# Design review of a minibinder against a Bradyrhizobium HEAT repeat protein

The starting design was a 94-residue minibinder set against a HEAT repeat domain-containing protein from Bradyrhizobium, possibly a single domain of it.

Target: MGKLNDADERVRCSALHTLACDRCKEGACKPEEGEVLPKAIRLLARDPDAHVRAMAIEVVGQFVHTNALAAAAVSAAQQDDENSTVRKKAGWYVPGGPIYRRTKPRLGTIGAEQSR

Starting design: SLGENLENFTIEDAAAINKALVKYANEEVAGIFMTVLKINSGKATEEGFKNFSKKQLRRAIKALEKIIEKAELPEKVEKILRFAIKIIKKVLAQ

Folding the sequences together gives this model.
Amino acid sequence: MGKLNDADERVRCSALHTLACDRCKEGACKPEEGEVLPKAIRLLARDPDAHVRAMAIEVVGQFVHTNALAAAAVSAAQQDDENSTVRKKAGWYVPGGPIYRRTKPRLGTIGAEQSR
Amino acid sequence: SLGENLENFTIEDAAAINKALVKYANEEVAGIFMTVLKINSGKATEEGFKNFSKKQLRRAIKALEKIIEKAELPEKVEKILRFAIKIIKKVLAQ
């Protein structure tokens, strides 16, 4: 928890990577949405380091189908982030994006599929 | 559901809320607000507040009230925040 507030961007990025990993071993529960997602949204919106913001997208992106604030956060990053890599990555997770479509529970949009 | 149609707000409404939470509040308040969203959508019960103390809930109410006062929000967005305050107060009155 304190690692997301560490002064070192590499510590913050590593903490986000751990949170983004959905390879929960032996069915270990994902961290509570109410604790994880607000921190990730704040990092995506405010972190000065583009690598941290890019990793925050992977955490926020886990919730884009079920949380409107998550969807809004990645959409804002796609449109407004100063870093082109962050904008591109956010585009994968926004509604209509290729990762969004691949992960959508049963309501995917036809014809806009990224994968071939 | 008990209140406003939180699931029907637009991307613009959600973006305004995100901006206000980042500017005027913190992750504790944002987490409590997101718990309200889950309860309203039927994805959680009031037990979802088990990770938050009554002191944290009271702080969240004050922060949300400050947002309503200071962030010139559209009326629809303000109503969403007031609904969240109502739910949190209901939990505190338990």

The binder sat on the target mainly through its first two helices. Binder Ala14, Ile17, Asn18, Phe33, Met34 and Leu37 surrounded target Leu69, while binder Glu27 and Lys38 formed salt bridges nearby. All structures and mutation effects described here were computed, not measured.

## p.Ile11Thr + p.Glu27Phe + p.Phe33Trp

In helix 1, Ile11 lay against target Ala71 and Ala72. In helix 2, Glu27 paired with target Lys39 and Arg42, and Phe33 touched target Leu69. With these mutations, the binder was predicted to hold the target far less firmly. No reliable pose emerged, and the three changes could not be separated.

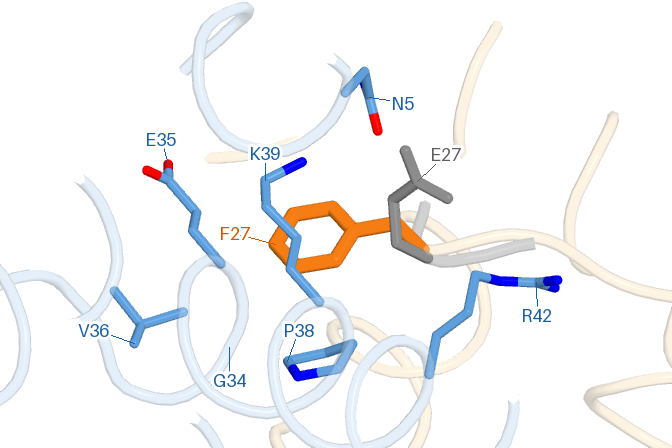
Close-up of p.Glu27Phe, overlaid on the earlier pose, near target Pro38, Lys39 and Arg42 (old side chain gray, new orange, target blue). Throughout, dashed lines are the polar contacts of just the one model drawn; the description keeps to bonds found in a majority of the models.

## p.Asn18Leu

Asn18, in helix 1, touched target Leu69 and hydrogen-bonded to its backbone. The mutation appeared highly detrimental to predicted binding, and the binder's placement became uncertain. Leucine resembles asparagine in size but has no side-chain amide, so the lost hydrogen bond probably mattered.

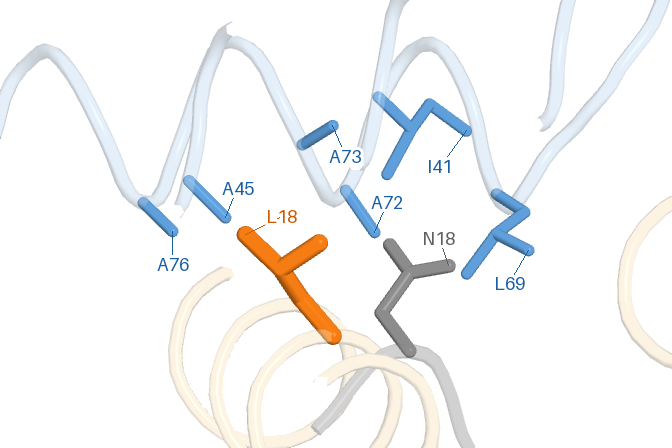
Close-up of p.Asn18Leu with target Ile41, Leu69 and Ala72.

## p.Glu27Thr + p.Gly31Leu

Glu27 carried two salt bridges, and Gly31, a turn further along helix 2, grazed target Gly34 and Pro38. This variant was predicted to bind far less favorably than the working design and found no dependable pose. Lost charge, crowding at position 31, or both could have been responsible.

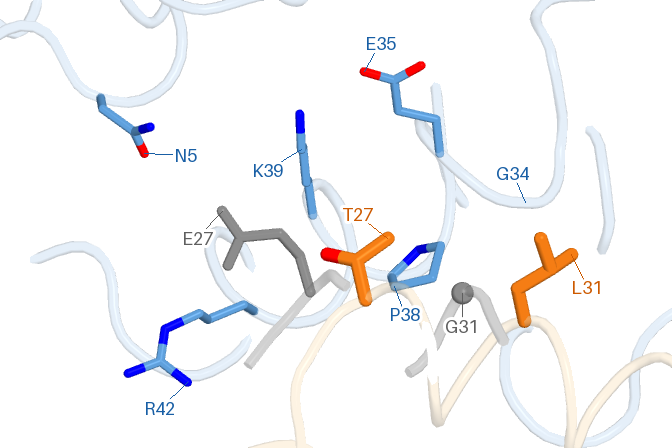
Close-up of p.Glu27Thr + p.Gly31Leu with target Gly34, Pro38, Lys39 and Arg42.

## p.Val22Leu

Val22, in helix 1, rested on target Arg46, and its backbone hydrogen-bonded to target Arg42. Modeling suggested that the binder gained affinity, and this variant became the working design. Leu22 packed against target Arg42, although the backbone bonds to that residue from binder positions 22 and 25 disappeared. The longer side chain may have better covered the arginine's aliphatic stem.

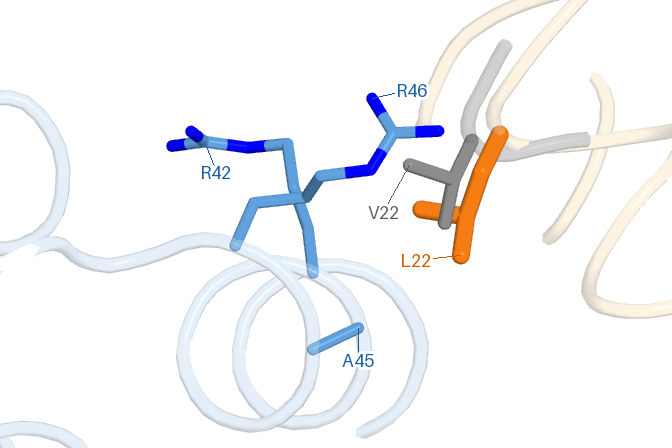
Close-up of p.Val22Leu with target Arg42, Ala45 and Arg46.

## p.Ile32Val + p.Asn51Arg

Ile32, in helix 2, had no lasting target contact, and loop residue Asn51 only brushed target Glu32. The predicted effect on binding was strongly detrimental. Arg51 formed a salt bridge with target Glu32, but binder Glu27 lost its bridge to target Lys39. Val32 stayed off the interface, so any harm from it was presumably indirect.

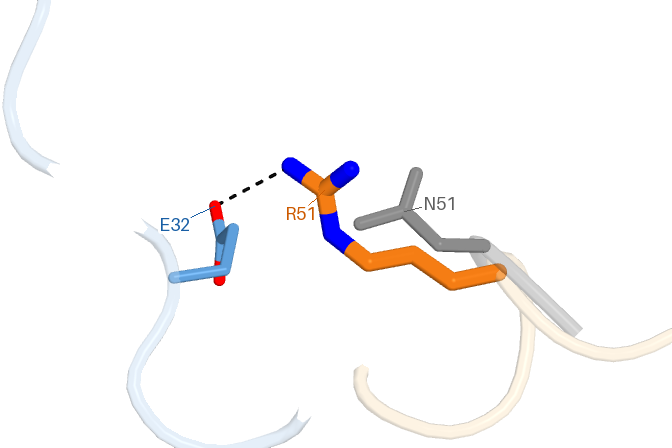
Close-up of p.Asn51Arg with target Glu32.

## p.Ala14Val + p.Met34Arg

Ala14, in helix 1, sat against target Ala68 and Leu69. Met34, in helix 2, spanned target Leu37, Pro38 and Leu69. These mutations left a much weaker predicted binder with no settled pose. Added bulk and a charge placed among nonpolar residues were both plausible causes.

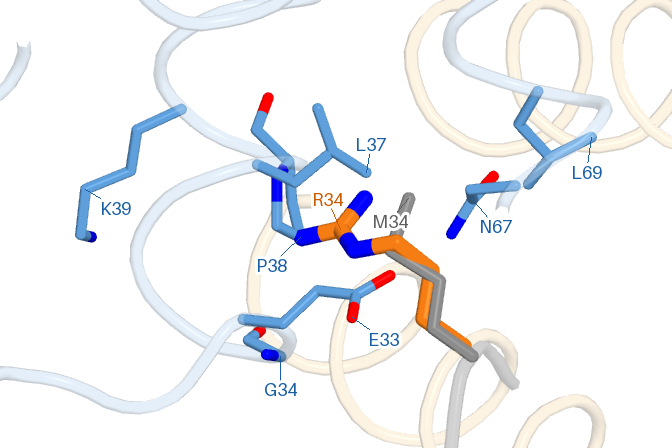
Close-up of p.Met34Arg, overlaid on the earlier pose, with target Leu37, Pro38 and Leu69.

## p.Asn18Gln + p.Gly31Ser + p.Lys38Pro

Asn18 bonded to the target Leu69 backbone, Gly31 skimmed target Gly34 and Pro38, and Lys38, in helix 2, lightly touched target Glu33. With these mutations, the modeled binder held the target far less firmly. Gln18 traded its hydrogen bond for packing on target Ile41 and Ala73, Ser31 bonded to the target Gly34 backbone, and the new proline made no steady contact. Binder Glu27 and Ala30 left target Pro38. The lost bond or a proline-distorted helix could have explained the decline.

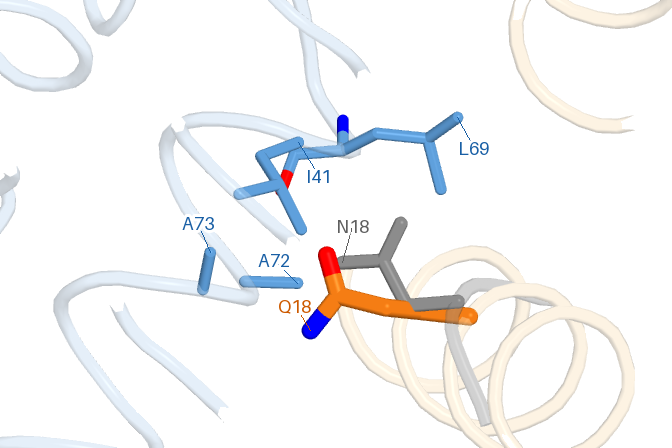
Close-up of p.Asn18Gln with target Ile41, Leu69 and Ala73.

## p.Gly31His + p.Lys38His

Gly31 lay just within reach of target Gly34 and Pro38, as Lys38 did of target Glu33. The pair appeared very damaging to computed binding, and no trustworthy pose resulted. A ring may not have fitted at position 31, though the lysine's charge was also largely removed.

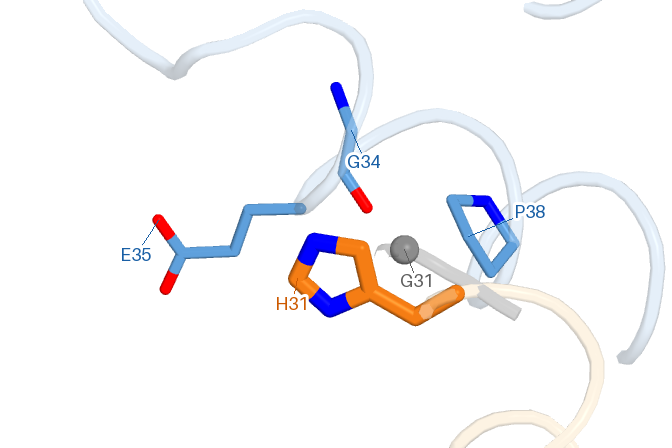
Close-up of p.Gly31His with target Gly34, Glu35 and Pro38.

## p.Ile11Val + p.Leu22Tyr

Ile11 covered target Ala71 and Ala72, and Leu22 leaned on target Arg42. The variant was predicted to bind less favorably than the working design. Tyr22 reached target Pro38, Ile41 and Arg42 and hydrogen-bonded to that proline's backbone, while Val11 only grazed target Ala72 and Ser75. Looser packing at position 11 may have outweighed the tyrosine's added contacts.

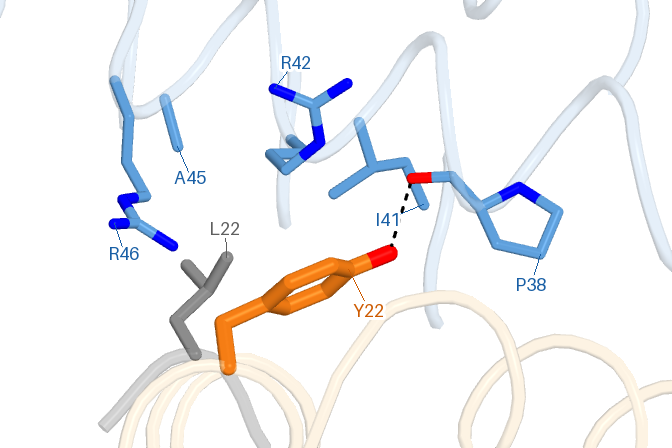
Close-up of p.Leu22Tyr with target Pro38, Ile41 and Arg42.

## p.Ile11Met + p.Glu27Tyr + p.Met34Tyr

Ile11 met target Ala71 and Ala72, Glu27 paired with target Lys39 and Arg42, and Met34 lay across target Leu37, Pro38 and Leu69. Modeling suggested a large loss of affinity. The binder could not be placed reliably, perhaps because packing and charge pairing were disturbed together.

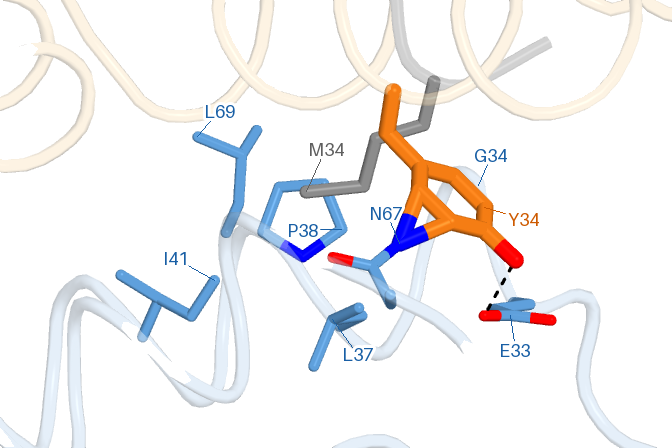
Close-up of p.Met34Tyr with target Leu37, Pro38 and Leu69.

## p.Ala14Leu + p.Leu22Phe

Ala14 touched target Ala68 and Leu69, and Leu22 touched target Arg42. The computed effect on binding was severely detrimental. Leu14 kept the same partners, and Phe22 spread onto target Pro38 and Ile41, but binder Phe9, Ile17 and Ala30 lost their packing. The larger side chains may have propped the surfaces apart.

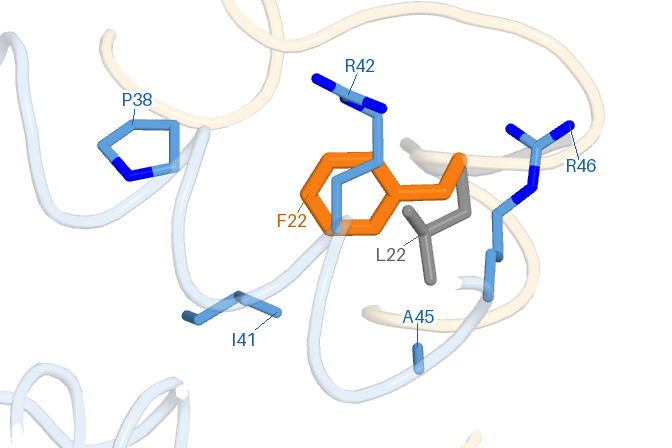
Close-up of p.Leu22Phe with target Pro38, Ile41 and Arg42.

## p.Ala14Ile + p.Gly31His

Ala14 faced target Ala68 and Leu69, while Gly31 passed close to target Gly34 and Pro38. The mutations left a far weaker binder in the prediction, without a credible pose. Every enlargement at either position had accompanied a large loss, suggesting little spare room, though none was tested alone.

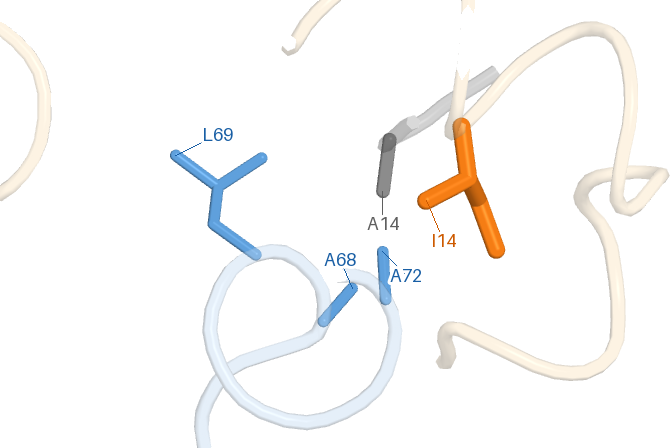
Close-up of p.Ala14Ile, overlaid on the earlier pose, with target Ala68, Leu69 and Ala72.

## p.Phe9Met + p.Ala30Met + p.Asn51Arg

Loop residue Phe9 rested on target Ala68, Ala30 in helix 2 touched target Pro38, and Asn51 brushed target Glu32. With these mutations, the binder was predicted to hold the target more firmly, and all three were carried forward. Met30 extended to target Ile41, Arg51 formed a salt bridge with target Glu35, and Met9 kept only light contact. Fuller nonpolar packing may have helped. Arg51 had also appeared in a much poorer variant, so its contribution remained unclear.

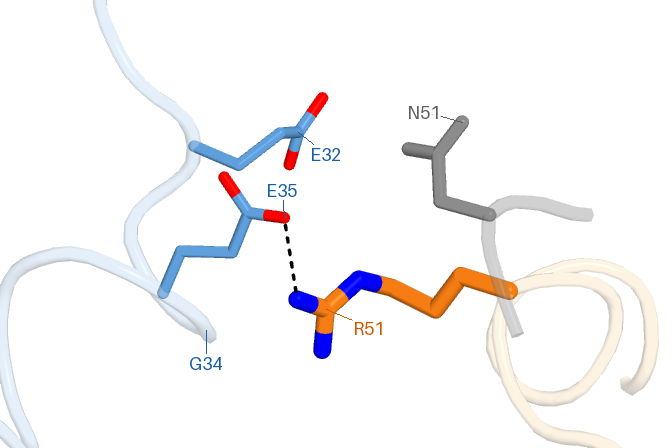
Close-up of p.Asn51Arg with target Glu32, Gly34 and Glu35.

## p.Glu27Tyr + p.Arg51Lys

Glu27 formed salt bridges with target Lys39 and Arg42, and Arg51 with target Glu35. The pair appeared detrimental to modeled binding. Tyr27 kept the packing but had no charge, and Lys51 made no persistent contact. The missing salt bridges probably cost more than binder Leu37 regained by touching target Leu69.

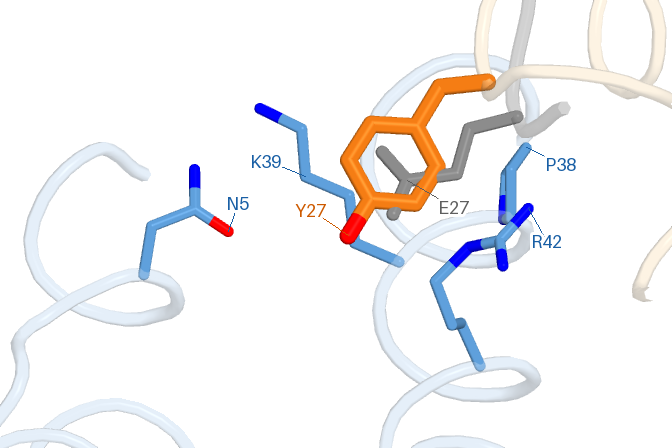
Close-up of p.Glu27Tyr with target Pro38, Lys39 and Arg42.

## p.Ile11Asp + p.Asn18Met

Ile11 packed against target Ala71 and Ala72, and Asn18 bonded to the target Leu69 backbone. This variant was expected, from the modeled complex, to bind much less favorably than the working design. Asp11 lost contact, Met18 shifted to target Ile41 and Ala72, and binder Ala14 left target Leu69. A charge facing alanines and the missing hydrogen bond were both likely liabilities.

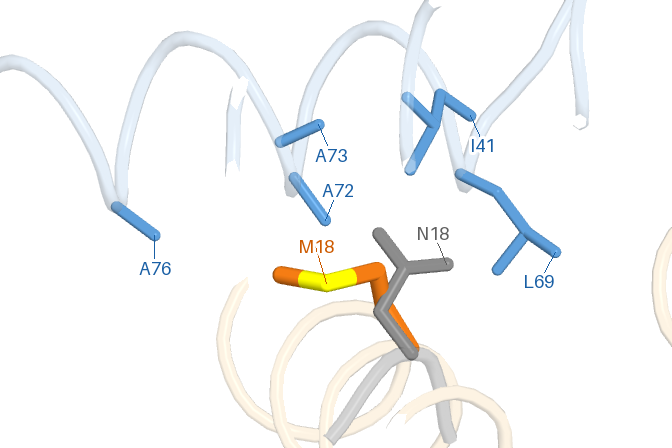
Close-up of p.Asn18Met with target Ile41, Leu69 and Ala72.

## p.Lys38Val

In the working design, Lys38 packed against target Glu33 and formed a salt bridge with it. Modeling suggested that the binder lost affinity. Val38, short and uncharged, scarcely reached the glutamate, which pointed to the lost bridge as the cause.

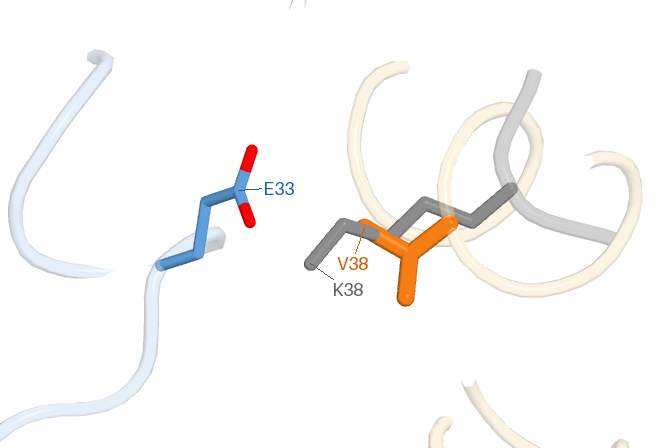
Close-up of p.Lys38Val with target Glu33.

## p.Asn26Pro + p.Val36Ala

Neither Asn26, in the loop before helix 2, nor Val36, within that helix, had steady target contact. The predicted effect on binding was favorable, and both mutations were kept. The new residues also stayed off the target, but binder Leu6 gained packing on target Asn67 and Leu69 and a backbone-to-backbone hydrogen bond with target Ala68. Binder Glu27 stopped packing on target Arg42 but kept the salt bridge. A stiffer loop or altered helix packing may have adjusted the fit, though the contacts did not show how.

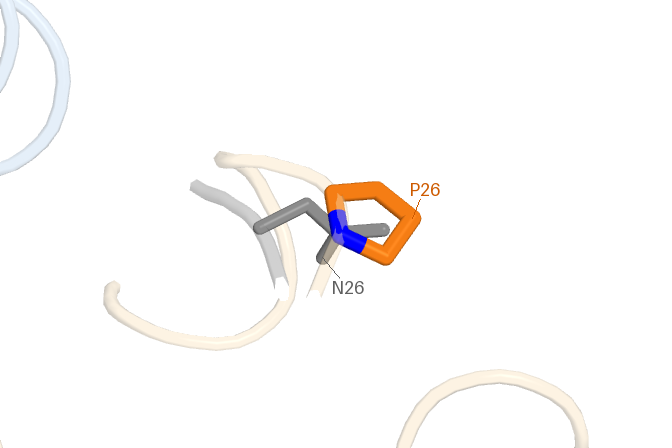
Close-up of p.Asn26Pro, with no target residue near enough to draw.

## The final design

The best design carried p.Phe9Met + p.Val22Leu + p.Asn26Pro + p.Ala30Met + p.Val36Ala + p.Asn51Arg. It was predicted to bind far better than the start, with a confidently modeled interface.

Final design: SLGENLENMTIEDAAAINKALLKYAPEEVMGIFMTALKINSGKATEEGFKRFSKKQLRRAIKALEKIIEKAELPEKVEKILRFAIKIIKKVLAQ

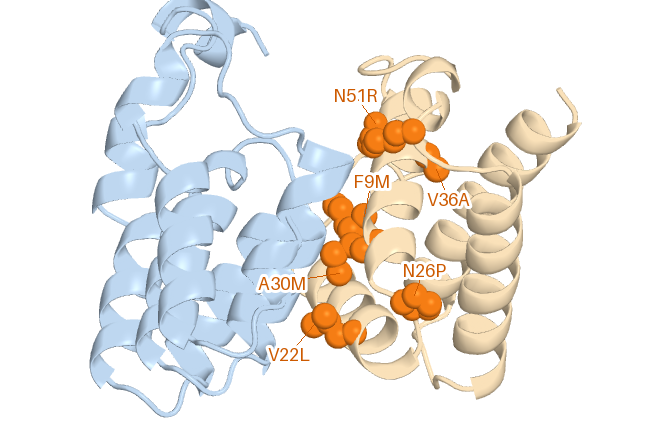
The final complex, with the target pale blue, the binder pale orange and side chains changed from the start as orange spheres.

## What the predictions favored

The predictions favored a close nonpolar fit around target Leu69, supplied by binder Leu6, Ala14, Ile17, Phe33 and Met34, with Ile11 covering target Ala71 and Ala72. Asparagine was preferred at binder position 18, where it bonded to the target Leu69 backbone. All three replacements there came with large predicted losses. Leucine at binder position 22 suited target Arg42, and binder Met30, though never tested alone, reached target Pro38 and Ile41.

Around this core, the models favored complementary charges: binder Glu27 against target Lys39 and Arg42, and binder Lys38 against target Glu33. Less certainly, they favored binder Arg51 near target Glu32 and Glu35, and it paired with the former in the final model.

The changes to avoid, judged mostly from combined mutations, were added bulk at binder positions 14 and 31, aromatic rings at 22, shorter or polar residues at 11, a charge or ring at 34, and loss of the charges at 27 and 38.